Reshaping a minibinder against ferredoxin 1

Ferredoxin 1 from Pseudomonas putida is a small iron-sulfur electron carrier. The site addressed here spans loops and short helices, where hydrophobic side chains sit among acidic ones.

Target sequence: TFVVTDNCIKCKYTDCVEVCPVDCFYEGPNFLVIHPDECIDCALCEPECPAQAIFSEDEVPSGMENFIELNAELAEIWPNITERKDALPDAEEWDGKPGKIADLER

Starting binder, 76 residues: PLHYFSPARVRRMSPAELERSLEMLEEMFREIAAEMMRVKRRNGPIADDVRAGFRARISRLKDIYQFTRRLLRARQ

Predicted complex (target, then binder):
Amino acid sequence: TFVVTDNCIKCKYTDCVEVCPVDCFYEGPNFLVIHPDECIDCALCEPECPAQAIFSEDEVPSGMENFIELNAELAEIWPNITERKDALPDAEEWDGKPGKIADLER
Amino acid sequence: PLHYFSPARVRRMSPAELERSLEMLEEMFREIAAEMMRVKRRNGPIADDVRAGFRARISRLKDIYQFTRRLLRARQ
Repeated sequence: TFVVTDNCIKCKYTDCVEVCPVDCFYEGPNFLVIHPDECIDCALCEPECPAQAIFSEDEVPSGMENFIELNAELAEIWPNITERKDALPDAEEWDGKPGKIADLER
Repeated sequence: PLHYFSPARVRRMSPAELERSLEMLEEMFREIAAEMMRVKRRNGPIADDVRAGFRARISRLKDIYQFTRRLLRARQ
């Protein structure tokens, strides 16, 4: 599976949603997650993410392993997103800032 | 390669042929992703015109994939 990590928080660009052939993205107020059981491992979302926030499960950066379980958990709770949307209003301001998990909105 | 997946041809496929087609399409997606990643590693951010070319290829394959998967589900 692929995993959406920290830099997506408060950015939510959604370019990845557009290229996903199986629509396995789920959305919260300021974050996106991938359903690990629905993902077909096509890898298209990784190069498409402007925030560079998406990684193969095996390539998740050190210190971000908690996002693996977080994606699985939230994908069972949050609604499915199948079409690209505008990024959040302040995405460019927040893009690249570390430790945004403290700002995650459930 | 896209001629193999024309709507008329896909409609005549058996469930086994549809499953094989989905596997082929999945591998084609992975090949495009790997190509995009190689471009990024060599040249940095992918230029807009190059990215548009990739997105056009992805969009065509996604349409075929979703149609094929829908037919497989309808026949199960």

Every structure below is modelled, and every effect on binding is a prediction drawn from those models, not a measurement.

The binder presents two helices. On the first, Phe29, Ile32 and Ala33 gather around the target's Leu44, while Met36, Met37 and Lys40 meet its Pro47. On the second, Arg51 and Arg55 pair with the target's Glu48, and Tyr65 rests on its Pro21, Val22 and Ile40. Each mutant is built on and compared with the template, the best design so far.

What do P15A, V39T, K40L and F67R do together? They are expected to help, and this mutant becomes the template. Only binder position 40 steadily touches the target, with leucine lying against Pro47 as lysine did. A nonpolar side chain plausibly suits that ring better, though the four mutations share the credit.

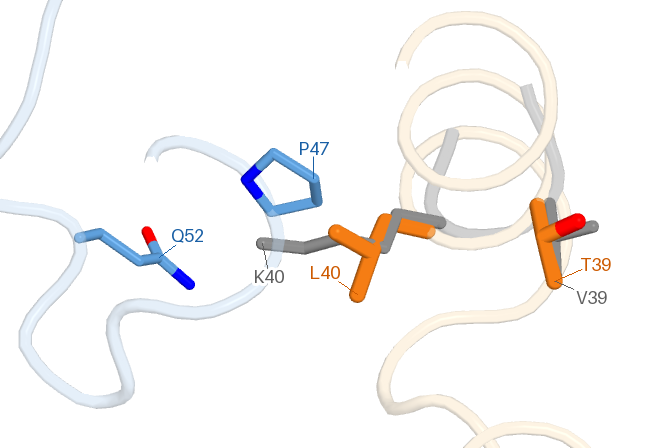
K40L and V39T near the target's Pro47 and Gln52, with old side chains gray, new ones orange and target residues blue. Dashes in these pictures mark polar contacts in a single prediction; the text goes by what most predictions agree on, which may be fewer bonds.

How about F29V, A33W and M37Y? The mutant badly underperforms in silico and cannot be placed reliably on the target. In the template, Phe29 covers the target's Pro21, Cys42 and Leu44, and Ala33 fits against its Ala43 and Leu44. Valine may leave a hollow, while the new aromatic rings may crowd the interface.

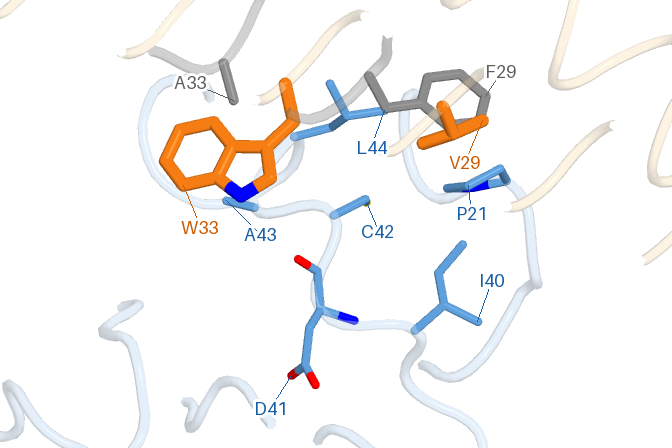
F29V and A33W beside the target's Pro21, Cys42, Ala43 and Leu44.

What happens with M37R, L40K and R60E? They are expected to hurt considerably. The binder's Arg37 forms salt bridges with the target's Glu46 and Glu59 but gives up methionine's packing, and Lys40 only grazes the target's Pro47 and Gln52. Binder Arg51 also loses its hydrogen bond to Pro47's backbone, while Glu60 stays out of contact. New charge pairs seem poor compensation for a looser fit around the proline.

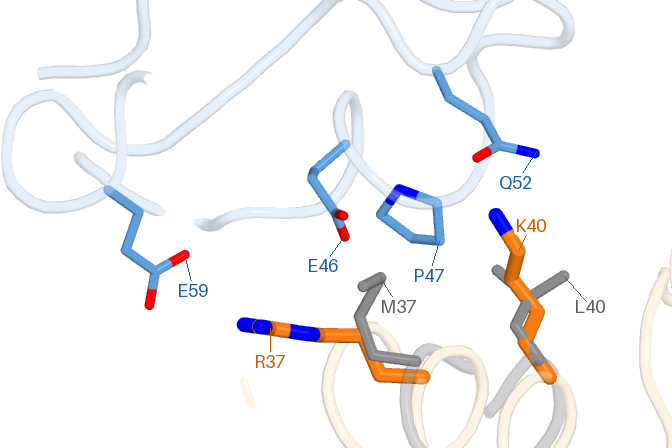
M37R and L40K with the target's Glu46, Pro47, Gln52 and Glu59.

Where do E26I, F29L, M37F and Q66L lead? To a large predicted loss, with no dependable placement. All four alter interface residues, including Glu26, which leans on the target's Ile40. Leucine cannot reproduce the hydrogen bond from the binder's Gln66 to the target's Pro21 backbone, but no single mutation can be blamed.

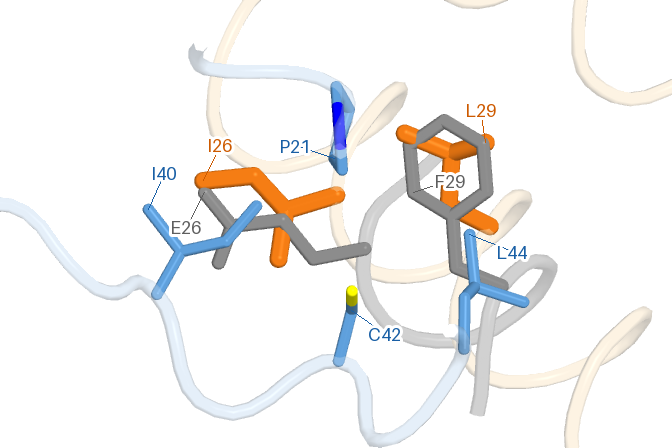
F29L and E26I near the target's Pro21, Ile40, Cys42 and Leu44.

And R30M, K62F and R69M? These are also expected to hurt severely, leaving the binding geometry uncertain. The template's Arg30 hydrogen-bonds to the target backbone at Ile40 and Asp41, Lys62 does so at Glu18 and Cys20, and Arg69 touches the target's Val22. Removing those donors, along with three positive charges facing an acidic protein, is a likely cause.

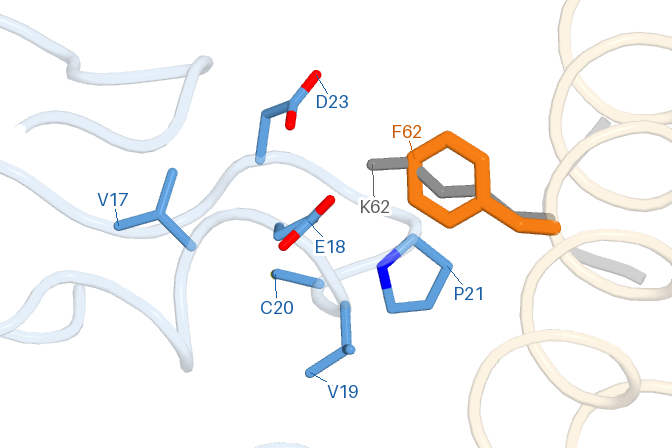
K62F beside the target's Val17 through Pro21 and Asp23.

What comes of T39V, L40K and R67L? The mutant underperforms in silico. Binder positions 39 and 67 make no lasting contact, but Lys40 again merely brushes the target's Pro47 and Gln52, and binder Arg51 loses its backbone hydrogen bond. This supports leucine at 40 without isolating it.

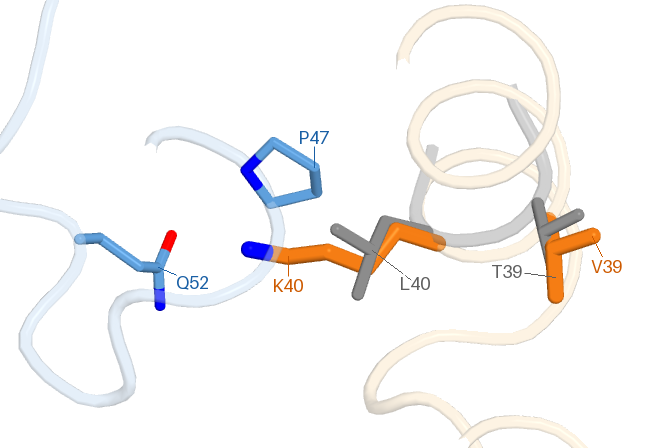
L40K and T39V near the target's Pro47 and Gln52.

How do E23R, E31R and M37R fare? They are expected to hurt. Of the three new arginines, only Arg37 engages the target, bridging to Glu46 and Glu59 and this time keeping contact with Pro47. However, the binder's Arg51 and Lys62 lose hydrogen bonds to the target backbone at Pro47 and Glu18, respectively, which may outweigh the added salt bridges.

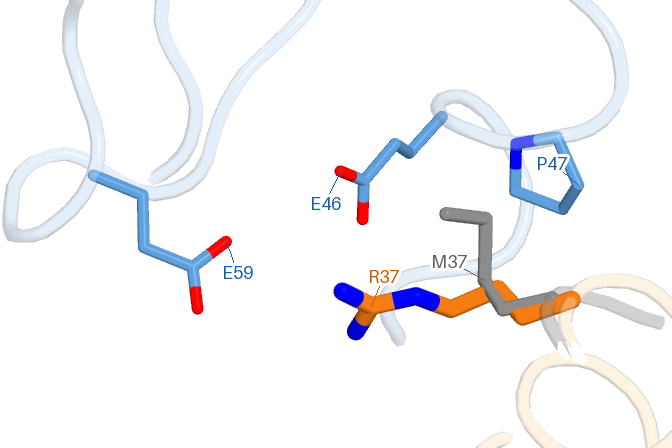
M37R with the target's Glu46, Pro47 and Glu59.

What about M13W, S59D and R67F? The prediction hardly moves, so the template stays. None of these positions holds a target contact. Binder Arg55 trades the target's Asp15 for Glu18 as a salt-bridge partner and binder Arg51 loses its backbone hydrogen bond, apparently at no net cost.

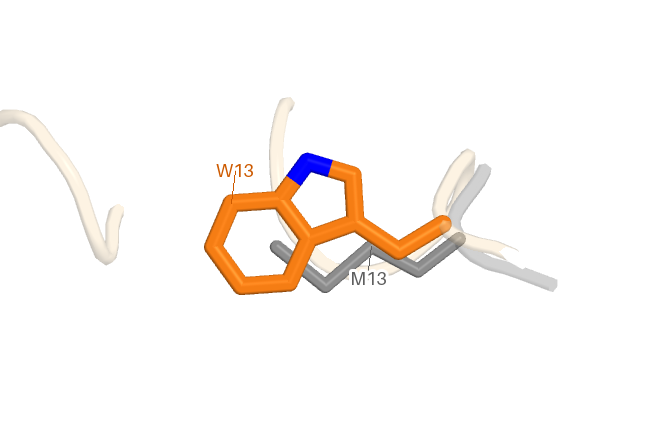
M13W, with no target residue close enough to draw.

What follows from A33F, M37H, R51H and R69F? The mutant underperforms heavily in silico, and no trustworthy complex emerges. Phenylalanine may be too large for the space Ala33 occupies against the target's Ala43 and Leu44. Histidine, shorter and mostly neutral, is also unlikely to preserve Arg51's salt bridge to the target's Glu48.

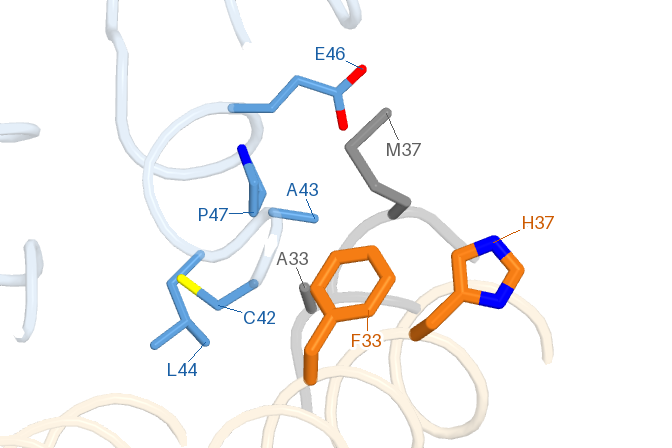
A33F and M37H beside the target's Ala43, Leu44, Glu46 and Pro47.

Do M13F, A15P, S59D and R67L change anything? They are expected to make little difference and are not kept. All lie outside the interface, and the binder's Arg55 again switches to the target's Glu18. Since Leu67 is tolerated here, the earlier loss with T39V, L40K and R67L more likely traces to position 39 or 40.

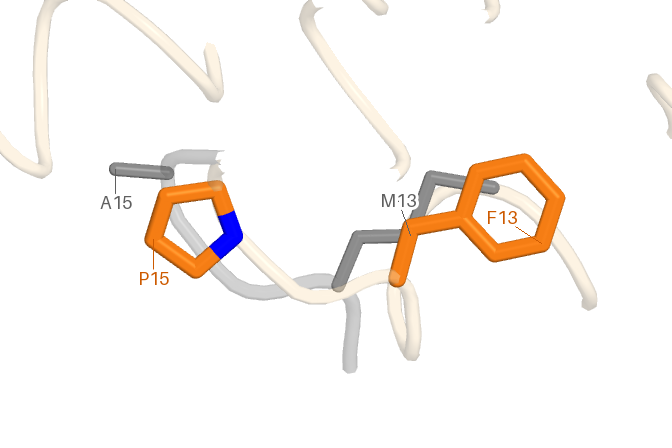
M13F and A15P, with no target residue within drawing range.

What is the effect of V10L, M13R and R42E? The mutant ties with the template in silico and is set aside. The mutated residues have no steady target partners. The binder's Tyr65 and Arg69 both let go of the target's Val22, suggesting that this contact has some slack.

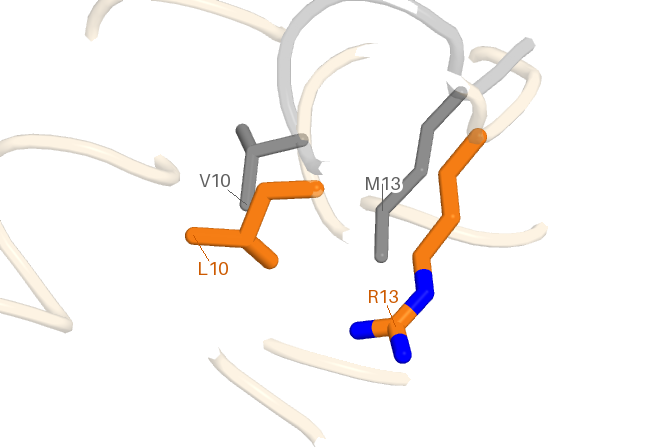
V10L and M13R, with no target residue nearby.

How does a mutant with A15P, T39V, G53R and R73P compare? It slightly underperforms in silico. None of these contacts the target directly, yet the binder's Leu40, Lys62 and Tyr65 lose their packing on the target's Pro47, Cys20 and Val22, respectively. Proline could disturb the second helix, or Val39 could shift its neighbor Leu40.

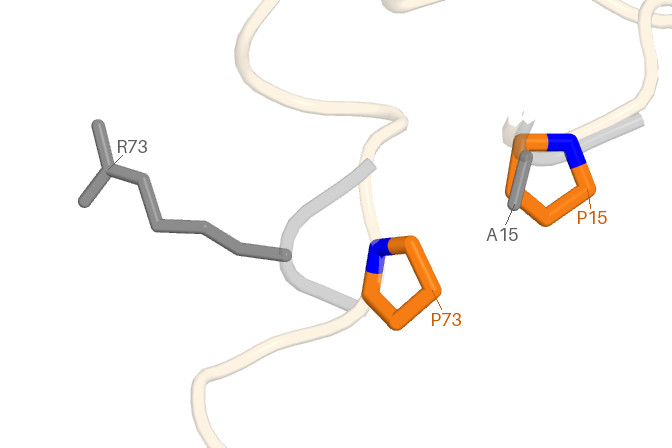
A15P and R73P, too far from the target for its residues to appear.

What do S21A, E23R and S59A bring? No appreciable predicted change, and the template stands. These helical positions have no persistent target contact before or after, and the interface keeps its existing pairings.

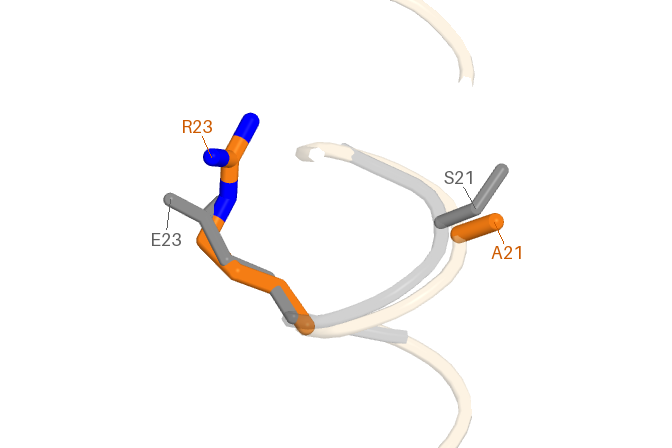
S21A and E23R, with no target residue in range.

And R9A, M13R and P45Y? They are expected to help a little, and the mutant becomes the template. All three sit in binder loops without steady target partners, so the contacts do not explain the gain.

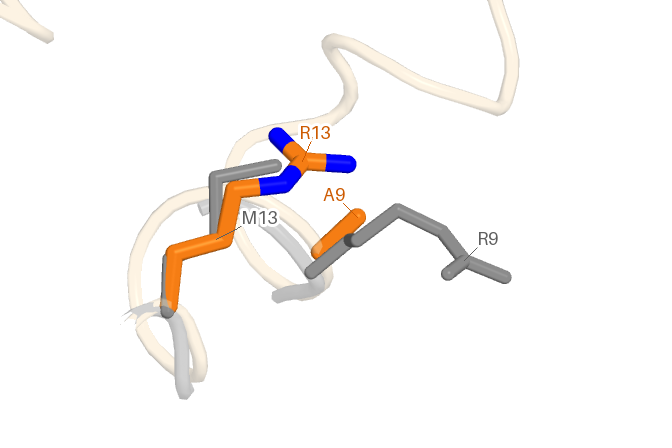
R9A and M13R, with no target residue near enough to show.

What happens on adding R13F, R60E and R75M? This mutant narrowly outperforms the template in silico and replaces it. Three arginines go, one from a loop and two from the second helix. The interface contacts are unchanged and offer no explanation.

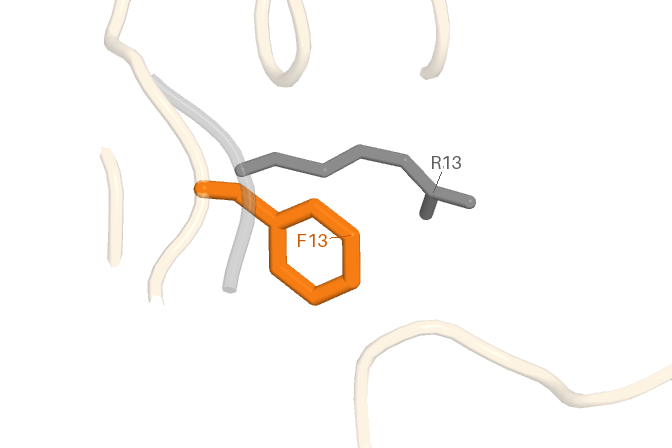
R13F, with no target residue close by.

How do V10L, F29L, T39V and G53E play out? They are expected to hurt a great deal. Binder Leu29 still reaches the target's Pro21 and Leu44 but misses Cys42, which phenylalanine covered. Binder Tyr65 also comes away from the target's Val22 and Ile40, and Leu40 from its Pro47. The lost ring is the natural suspect as the only mutation at the interface, although every mutant carrying T39V has also fallen behind.

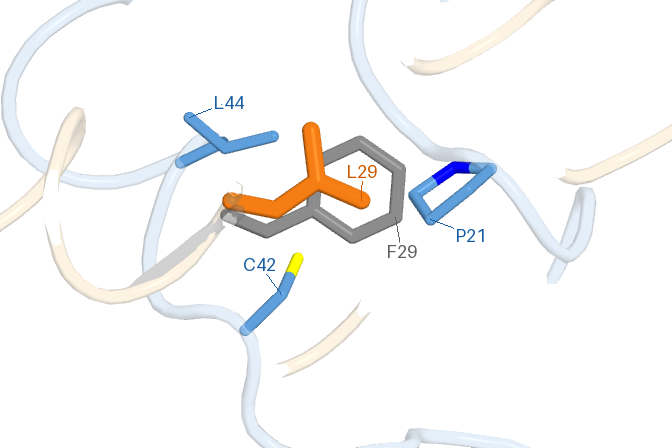
F29L against the target's Pro21, Cys42 and Leu44.

What about E26I, I58M and Y65I? The mutant underperforms by a wide margin in silico, without a credible bound arrangement. The template's Ile58 nestles against the target's Val19 and Leu44, while Glu26 and Tyr65 share its Ile40. Isoleucine probably cannot span what tyrosine's ring covers, and flexible methionine may fit less snugly, but these effects are not separated.

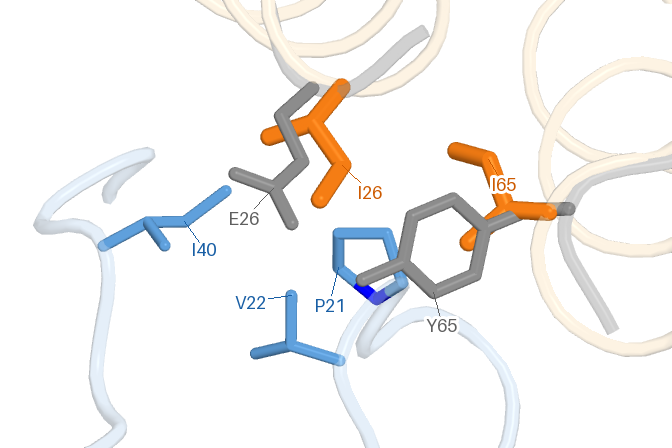
Y65I and E26I near the target's Pro21, Val22 and Ile40, with the old binder overlaid on the new pose.

The best design carries R9A, M13F, P15A, V39T, K40L, P45Y, R60E, F67R and R75M. It far outperforms the starting binder in silico, and its interface is confidently modelled.

Final sequence: PLHYFSPAAVRRFSAAELERSLEMLEEMFREIAAEMMRTLRRNGYIADDVRAGFRARISELKDIYQRTRRLLRAMQ

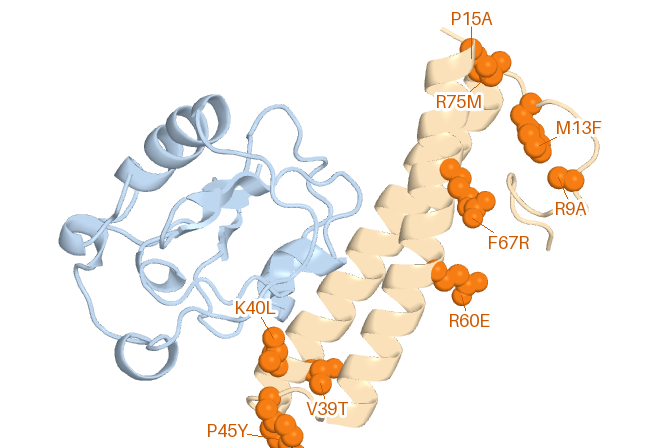
The final complex, with the target pale blue, the binder pale orange and side chains that differ from the start as orange spheres.

The predictions favor a binder that closely covers the target's Pro21, Leu44 and Pro47. That means aromatic rings at binder positions 29 and 65, a small Ala33, and nonpolar packing from Ile32, Met36, Met37, Leu40 and Ile58, perhaps supported by Thr39. Around this core, the favored designs keep Arg30, Arg51, Lys62 and Gln66 as hydrogen-bond donors to the target backbone, with Arg51 and Arg55 pairing with its acidic side chains.

The predictions disfavor combinations that shrink those rings, add bulk at 33 or replace the donors with hydrophobic residues. Arginine at 37 also appears only in losing mutants, despite its salt bridges. Because the mutations came in groups, these preferences remain inferences, but they point toward preserving the central fit and varying the positions at its edge and beyond.